The target is the Zwei Ig domain protein zig-8-like, from Neoptera.

Target sequence: MQESKEFPTSRAYTTLTDEPKFAEPIPNVTVALGRDAALPCVVENLGEYKVAWIHIDRQMILTIHRHVITKVQRFSVSHDSQKTWLLHVSGVQQEDRGYYMCQVNTNPMINQVGYLQVV

Starting minibinder sequence: VEEEEEEEEEEEEEDEEDKEELREFRKIGRGYGSRDTKLLQYAAMKYILARFYRLLKKLEEDDDDDDDDDDKKELIEFIEEWLKPLEKQIKRQQ

The predicted pose of the binder on its target:
Amino acid sequence: MQESKEFPTSRAYTTLTDEPKFAEPIPNVTVALGRDAALPCVVENLGEYKVAWIHIDRQMILTIHRHVITKVQRFSVSHDSQKTWLLHVSGVQQEDRGYYMCQVNTNPMINQVGYLQVV
Amino acid sequence: VEEEEEEEEEEEEEDEEDKEELREFRKIGRGYGSRDTKLLQYAAMKYILARFYRLLKKLEEDDDDDDDDDDKKELIEFIEEWLKPLEKQIKRQQ
């Protein structure tokens, strides 16, 4: 007799098909002091992997998946169907300028970097 | 507990290793804008590793009465899943 049911139940197979990959680079974002900014990280095929945002210049882990780690309340994170991960920075301050990393915990890890300019 | 006093010393004044590491990380970040993206990412990975371990230790050490939140449990799990590939990749990098 053949192997069990459909080979993959589509869900299980989805987790086996492709590794996550970034669909687009993170754009450089420019924002006026005190205004709100968002940095998008667009990930395809995220599956069970998780996304983190890191402020490289301040050496701060900002978020791990849906959890906001930083105590700085101006930061938050949202996503659209686990694809577009938006890091929100409200009331941007000068110290928020710099490089931000979006990292996905694949093996090996993938990451990309965007820049937030404050004017 | 006793280990919390160790934390007191790490970043405050005497921790020369952390100060130098922080200084190097800032230098790399300021050099970003050319082909230094790989160095920046590598330095960030090493720093993130250290921060993940500290965060995990604090989360597990927090034995307070309100620590049965599903969010805390989930976060611990995410960090542990992160540590494995992160350590492996850092070890492989040149």
């Amino acid at each position: 007799m053949q192997e069990s049911k459909e080979f993959p139940t589509s869900r299980a197979y989805t987790t086996l098909t492709d590794e996550p990959k970034f669909a687009e680079p993170i754009p450089n974002v420019t924002v006026a002091l005190g205004r709100d900014a968002a940095l998008p990280c667009v990930v395809e095929n995220l599956g069970e992997y998780k996304v983190a945002w890191i402020h490289i210049d301040r050496q701060m882990i900002l978020t791990i998946h849906r959890h906001v780690i930083t105590k700085v309340q101006r930061f938050s994170v949202s996503h659209d169907s686990q694809k577009t991960w938006l890091l929100h920075v409200s009331g941007v301050q000068q110290e928020d300028r710099g490089y931000y990393m979006c990292q996905v915990n694949t093996n090996p890890m993938i990451n990309q970097v965007g820049y937030l300019q404050v004017v | 507990v006793e280990e919390e006093e160790e934390e007191e010393e790490e970043e405050e004044e005497e921790d020369e290793e952390d100060k130098e590491e922080l200084r190097e990380f800032r230098k790399i970040g300021r050099g970003y804008g050319s082909r230094d993206t790989k160095l920046l990412q590598y330095a960030a990975m090493k720093y993130i590793l250290a921060r993940f371990y500290r965060l995990l230790k604090k989360l597990e050490e927090d034995d307070d009465d309100d620590d049965d939140d599903d969010d805390k449990k989930e976060l611990i799990e995410f960090i542990e899943e992160w540590l494995k590939p992160l350590e492996k990749q850092i070890k492989r990098q040149q």

All structures and binding effects here come from computation, not measurement.

## Mutant 1: Gly33 and Pro85

For Gly33→Leu with Pro85→Tyr in the binder, the predicted outcome is a large loss of affinity relative to the starting design, our template. In the template, loop residue Gly33 has no lasting target contact, while Pro85 in helix 3 rests against the target's Asn107 and Met109. The mutant cannot be placed reliably on the target. Either larger side chain could be hard to accommodate.

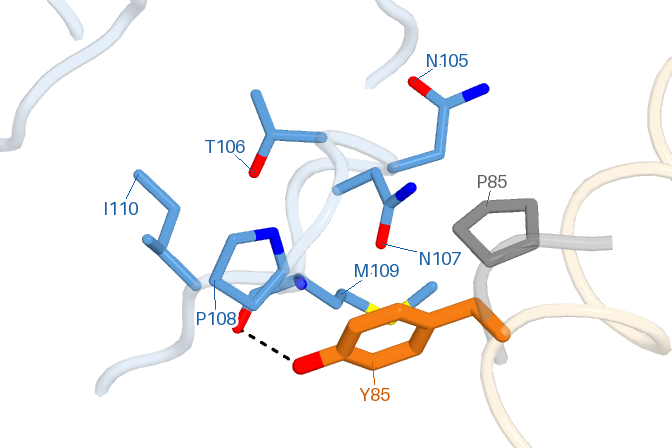
Pro85→Tyr beside target Asn107, Pro108 and Met109, with the old side chain gray, the new one orange and target residues blue. These views use one predicted model apiece and draw its polar contacts as dashes; a bond that most other predictions lack is treated as absent in the text.

## Mutant 2: Tyr32 and Leu75

With Tyr32→Ile and Leu75→Asp, modelled binding is greatly weakened. The template's Tyr32 reaches from a loop to target Val113, and its Leu75, in helix 3, sits against target Ile64, His67 and Ile69. No convincing complex emerges, perhaps because a short, charged aspartate is costly to bury beside two isoleucines.

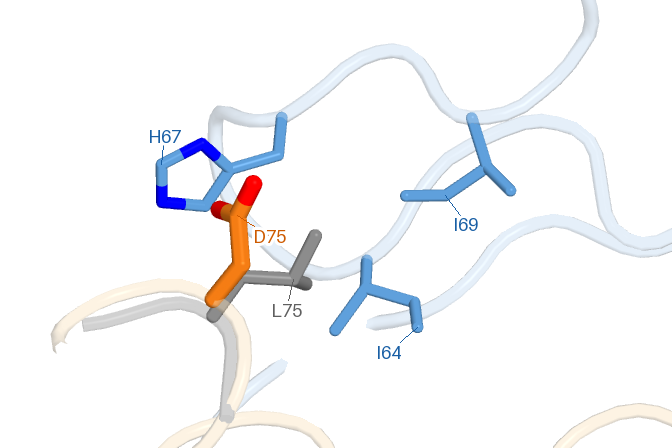
Leu75→Asp, overlaid on the template's pose, with target Ile64, His67 and Ile69.

## Mutant 3: Arg26 and Leu55

In the presence of Arg26→Gln and Leu55→Pro, predicted binding appears sharply diminished. Binder Arg26 in helix 1 only grazes target Asp57, whereas binder Leu55 in helix 2 leans on target Ile69. Proline tends to break helices, making it the likelier culprit, but the mutant's placement is too uncertain to check.

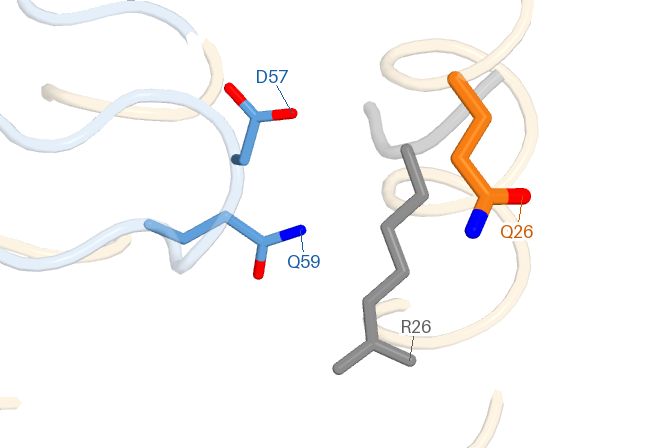
Arg26→Gln, overlaid on the template's pose, near target Asp57 and Gln59.

## Mutant 4: Glu74 and Trp82

Looking at Glu74→Thr and Trp82→His, both in helix 3, the computed verdict is strongly unfavorable. Glu74 normally forms a salt bridge with target Arg66 and a hydrogen bond with target His67. Trp82 covers a broad target patch of Lys50, Val51, Ala52, Ile64, Gln103, Asn105 and Met109. The mutant has no dependable binding geometry. Threonine cannot keep the salt bridge, and histidine may be too polar for the patch.

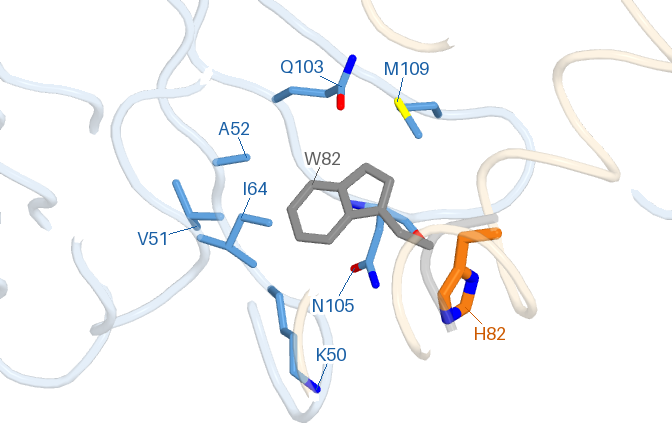
Trp82→His among target residues including Ala52, Ile64 and Gln103.

## Mutant 5: Tyr32, Leu75 and Glu81

In models of the complex, the Tyr32→Arg, Leu75→Trp and Glu81→Thr mutant binds far less favorably than the template. Glu81 in helix 3 only brushes target Lys50 and Asn105 beforehand. Tryptophan might crowd target Ile64, His67 and Ile69, and arginine may suit the nonpolar target Val113 poorly. Without a trustworthy structure, these remain guesses.

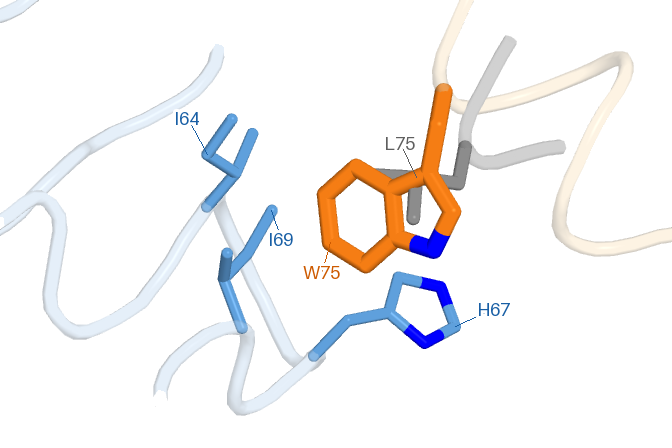
Leu75→Trp beside target Ile64, His67 and Ile69.

## Mutant 6: Phe78 and Trp82

For Phe78→Tyr with Trp82→Phe, the predicted outcome is a large gain of affinity. In helix 3, Tyr78 keeps the old ring's contacts with target Lys50, Ile64, His65 and His67. Phe82 retains most of tryptophan's patch, giving up target Met109 and a hydrogen bond to target Gln103. A compact, nonpolar ring may fit better there, though the contacts alone don't explain the gain. This mutant becomes the template.

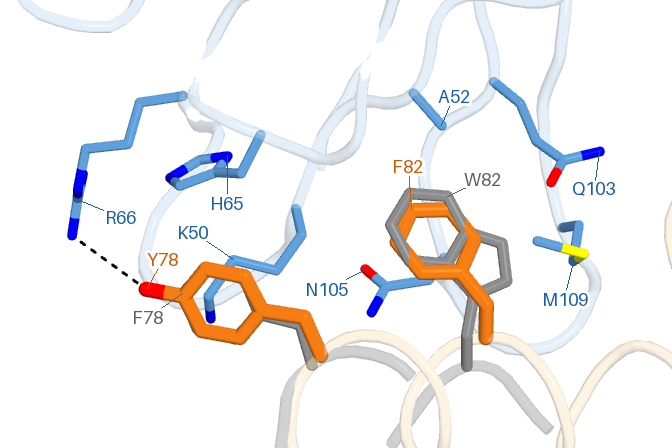
Trp82→Phe and Phe78→Tyr with target residues including Lys50, Ala52, His65 and Gln103.

## Mutant 7: Leu40 and Arg51

With Leu40→Phe and Arg51→Tyr, modelled binding is much weaker. The template's loop residue Leu40 touches target Ile56 and Tyr99. Its Arg51, in helix 2, lies along target Gln59 and Ile61 and hydrogen-bonds to the backbone of that glutamine. Rigid rings may fit these sites badly, but the mutant yields no credible complex to inspect.

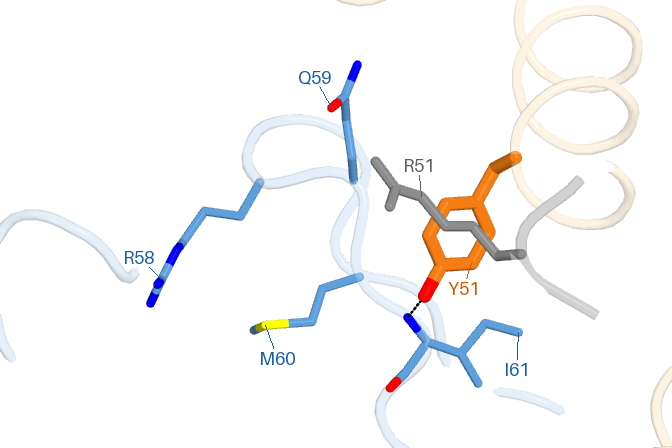
Arg51→Tyr beside target Arg58, Gln59, Met60 and Ile61.

## Mutant 8: Leu22, Phe25 and Arg51

In the presence of Leu22→Met, Phe25→Leu and Arg51→Lys, predicted binding appears diminished. In helix 1, Met22 preserves contact with target Gln59, but Leu25 hardly reaches target Ile56, where phenylalanine rested. Lys51 keeps target Ile61 and loses the backbone hydrogen bond. Binder Lys58 also ends up near target Lys71, so both looser packing and charge repulsion could contribute.

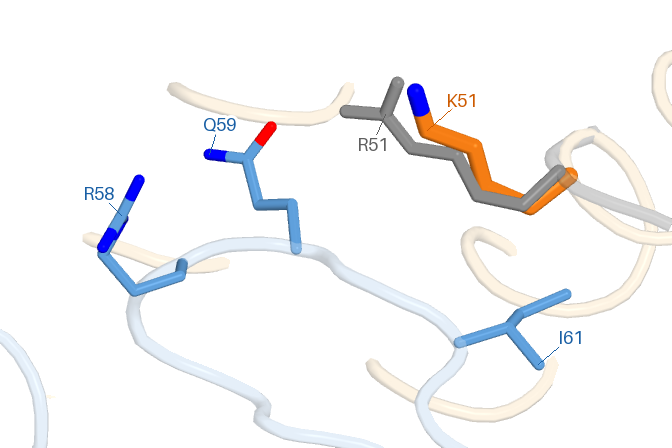
Arg51→Lys near target Arg58, Gln59 and Ile61.

## Mutant 9: Asp71 and Tyr78

Looking at Asp71→Tyr and Tyr78→Ala in helix 3, the computed verdict is strongly unfavorable. Position 71 trades contact with target His67 for a hydrogen bond to the backbone of target Val68. Of the former ring's partners, Ala78 keeps only target His67. The binder shifts, and its loop lets go of target Ile56, Tyr99 and Met101, suggesting that the ring at 78 helps hold it in place.

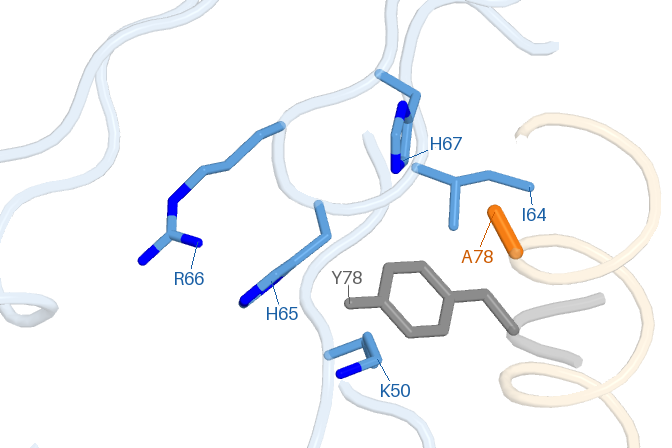
Tyr78→Ala with target Lys50, Ile64, His65 and His67.

## Mutant 10: Tyr47, Glu74 and Glu81

In models, the Tyr47→Asn, Glu74→Ala and Glu81→Met mutant binds far less favorably. Asn47 in helix 2 still meets target Gln59 and adds a hydrogen bond. However, Glu74's salt bridge to target Arg66 and hydrogen bond to target His67 disappear, as does the bridge that Glu81 makes to target Lys50 in this template. Met81 lies against that lysine, but packing probably cannot replace the lost charge pairs.

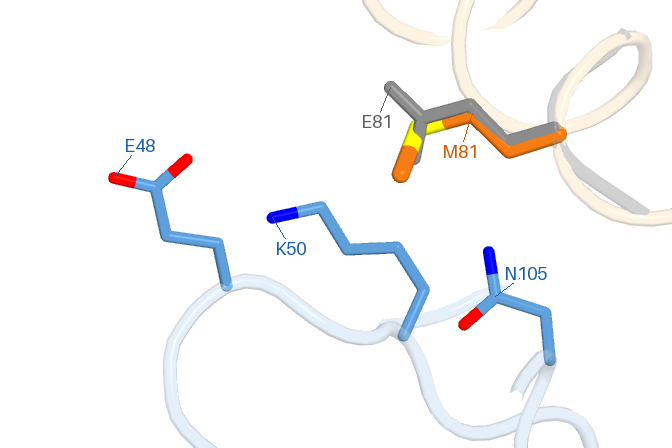
Glu81→Met near target Glu48, Lys50 and Asn105.

## Mutant 11: Arg51, Leu55 and Leu86

For Arg51→Asp, Leu55→Ile and Leu86→Val, the prediction is a large loss of affinity. The original side chains reach target Gln59 and Ile61, Ile69, and Met109, respectively, while the mutant finds no well-defined position. All three replacements favor helices less, and aspartate and valine are also shorter, so both fold and reach may suffer.

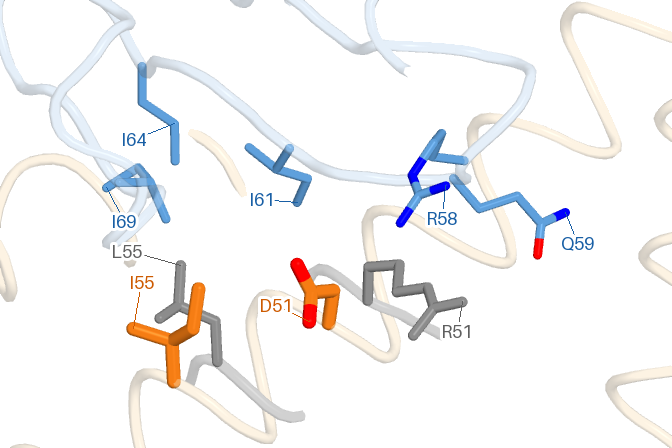
Arg51→Asp and Leu55→Ile with target Gln59, Ile61, Ile64 and Ile69.

## Mutant 12: Ala44, Phe82 and Leu86

With Ala44→Met, Phe82→Leu and Leu86→Ile, modelled binding is weakened. Met44 in helix 2 gains packing against target Ile56 and Met101 as the binder shifts. But Leu82 loses target Lys50, Val51, Ala52 and Ile64, and Ile86 leaves target Met109. A flat ring at 82 seems to cover this surface better than a branched chain.

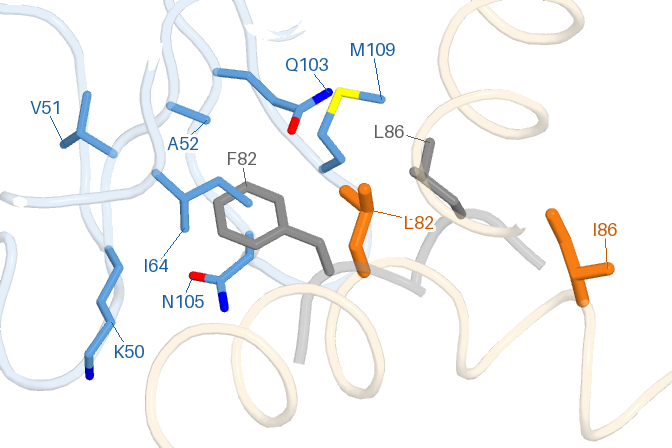
Phe82→Leu and Leu86→Ile with target residues including Ala52, Ile64, Gln103 and Met109.

## Mutant 13: Arg51 and Lys88

In the presence of Arg51→Glu and Lys88→Asn, predicted binding appears essentially unaffected, and the template stays. Glu51 loses target Gln59 but still touches target Ile61, while Asn88 in helix 3 gains a hydrogen bond to target Asn107. Either the effects cancel, or the arginine's charge and hydrogen bond matter little.

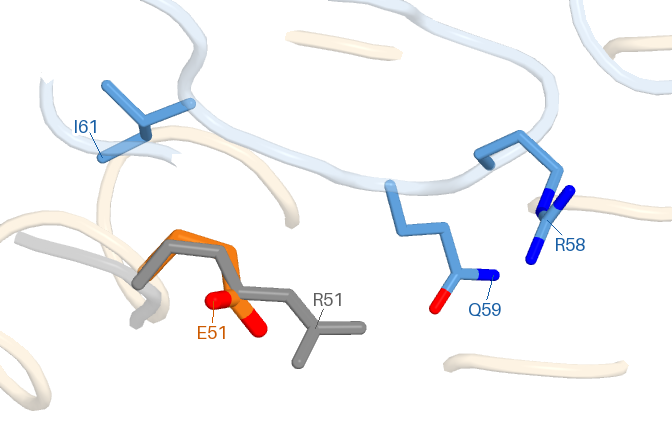
Arg51→Glu beside target Arg58, Gln59 and Ile61.

## Mutant 14: Gln41 and Lys88

Looking at Gln41→Ser and Lys88→Arg, the computed verdict is favorable. In the loop, Ser41 gives up glutamine's contacts with target Met101, Asn111 and Val113. Arg88, like lysine, merely skims target Asn107.

The benefit may come from a repositioning of the binder. Its Phe25 now meets target Ile54 and its Ile28 meets target Ile56 and Met101, while its Leu40 and Ile48 lose contacts. Both mutations carry forward.

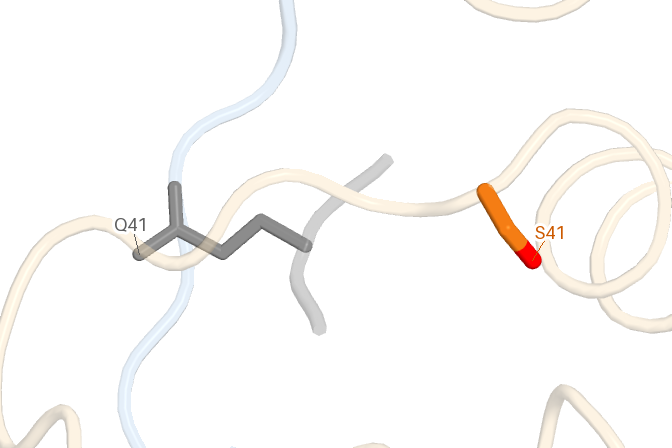
Gln41→Ser, with the old binder overlaid on the new pose and no target residue near enough to draw.

## Mutant 15: Phe52, Leu75 and Tyr78

In models, the Phe52→Tyr, Leu75→Lys and Tyr78→Phe mutant binds more favorably, becoming the template. Tyr52 in helix 2 keeps its ring against target Ile61 and Ile64 and adds a hydrogen bond to target Gln103, a plausible source of the gain. Lys75 loses target Ile64 but retains target His67 and Ile69. Unlike aspartate, it has a long, flexible stem that could pack while leaving the charge in water. Position 78 keeps the same partners without its hydroxyl.

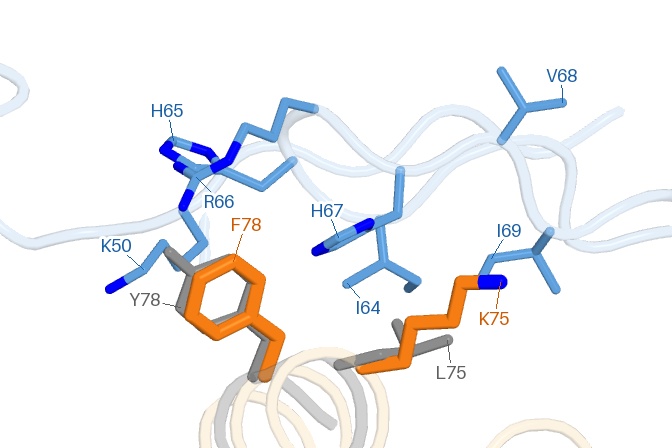
Tyr78→Phe and Leu75→Lys with target residues including Lys50, Ile64, His67 and Ile69.

## Mutant 16: Arg26, Lys38 and Pro85

For Arg26→Lys, Lys38→Asp and Pro85→Ala, the prediction is about the same affinity, so none is kept. Position 26 remains on the fringe of the interface, and loop position 38 loses a backbone hydrogen bond with target Asn111. Ala85 keeps target Asn105 and swaps target Asn107 for Met109, suggesting that a small side chain is enough there.

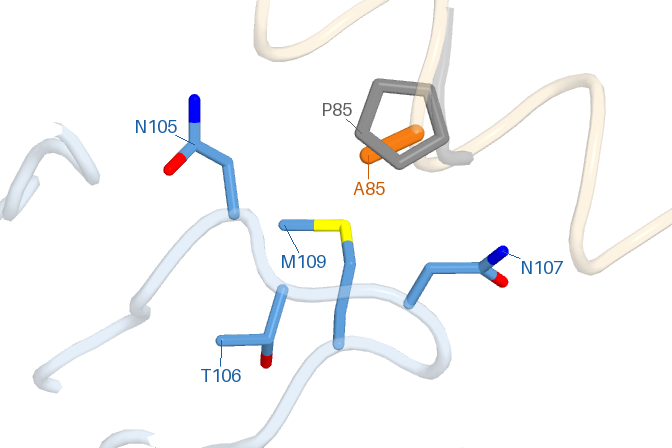
Pro85→Ala beside target Asn105, Thr106, Asn107 and Met109.

## Mutant 17: Phe25, Arg26 and Phe78

With Phe25→Tyr, Arg26→Tyr and Phe78→Leu, modelled binding is weakened. Position 25 comes away from target Ile54, Ile56 and Gln59. Tyr26 settles onto target Ile56, Met101 and Val113, while binder Ile28 loses its hold on the first two. Leu78 no longer reaches target His65. The cost could lie in the rearranged helix 1 contacts, the missing ring at 78, or both.

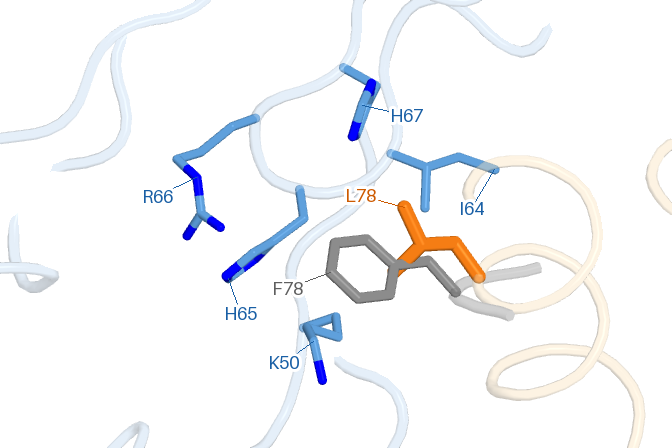
Phe78→Leu with target Lys50, Ile64, His65 and His67.

## Mutant 18: Glu6 and Tyr52

In the presence of Glu6→Gln and Tyr52→Asn, predicted binding appears greatly diminished, with no reliable arrangement of the two proteins. Glu6 in helix 1 has no regular target partner, so suspicion falls on position 52. Asparagine is probably too short and polar to cover target Ile61 and Ile64 while reaching target Gln103.

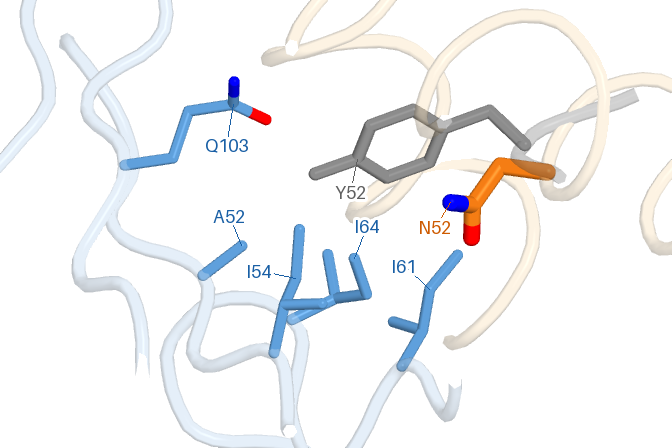
Tyr52→Asn, overlaid on the template's pose, with target Ile61, Ile64 and Gln103.

## Mutant 19: Leu22 and Gln89

Looking at Leu22→Phe and Gln89→Glu, the computed verdict is favorable, and both are kept. Phe22 retains target Gln59 and also reaches target Ile56. Nearby, binder Phe25 trades target Gln59 for Met101, and binder Arg26 takes over from Ile28 against target Ile56 while forming a salt bridge with target Asp57. In helix 3, Glu89 stays against target Pro108 but loses a hydrogen bond to the backbone of target Met109. Helix 1 therefore seems the likelier source of the gain.

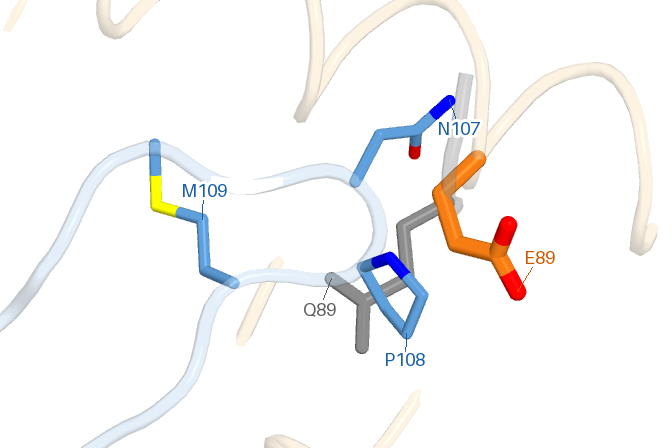
Gln89→Glu beside target Asn107, Pro108 and Met109.

## What this target wants

Mutant 19 is the best design overall, with far better predicted binding than the start. It carries Leu22→Phe, Gln41→Ser, Phe52→Tyr, Leu75→Lys, Trp82→Phe, Lys88→Arg and Gln89→Glu.

Final sequence: VEEEEEEEEEEEEEDEEDKEEFREFRKIGRGYGSRDTKLLSYAAMKYILARYYRLLKKLEEDDDDDDDDDDKKEKIEFIEEFLKPLEREIKRQQ

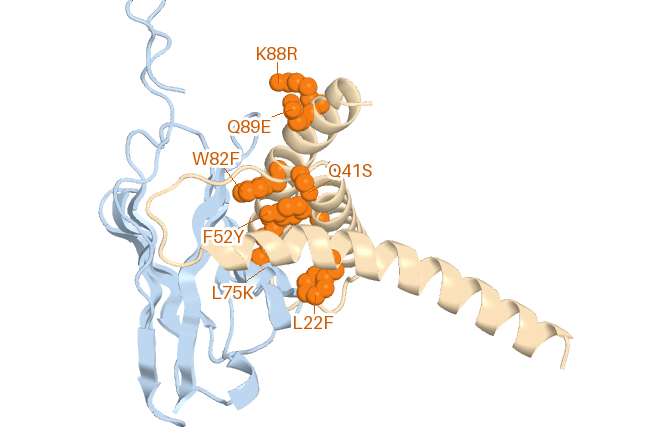
The final complex, with the target pale blue, the binder pale orange and side chains that differ from the start as orange spheres.

Because mutations always came in groups, preferences at single positions are inferences. The predictions favor aromatic rings against the target's strands: phenylalanine at binder position 82 over target Ala52 and Ile64, phenylalanine or tyrosine at 78, and tyrosine at 52, which both packs and hydrogen-bonds to target Gln103. The binder's nonpolar Phe22, Phe25 and Ile28 cover the region around target Ile56 and Met101, and its loop pairs backbone to backbone with target Asn111 and Val113.

Around this core, the favored design matches charges, with binder Glu74, Glu81 and Arg26 facing target Arg66, Lys50 and Asp57. It keeps leucines at binder positions 55 and 86, while 75 accepts leucine or lysine and 51 tolerates arginine or glutamate.

The predictions disfavor designs that remove the rings at 52, 78 or 82, put histidine at 82, or strip the charges from 74 and 81. They also argue against aspartate or tryptophan at 75, proline at 55, and adding bulk at 33 and 85 together.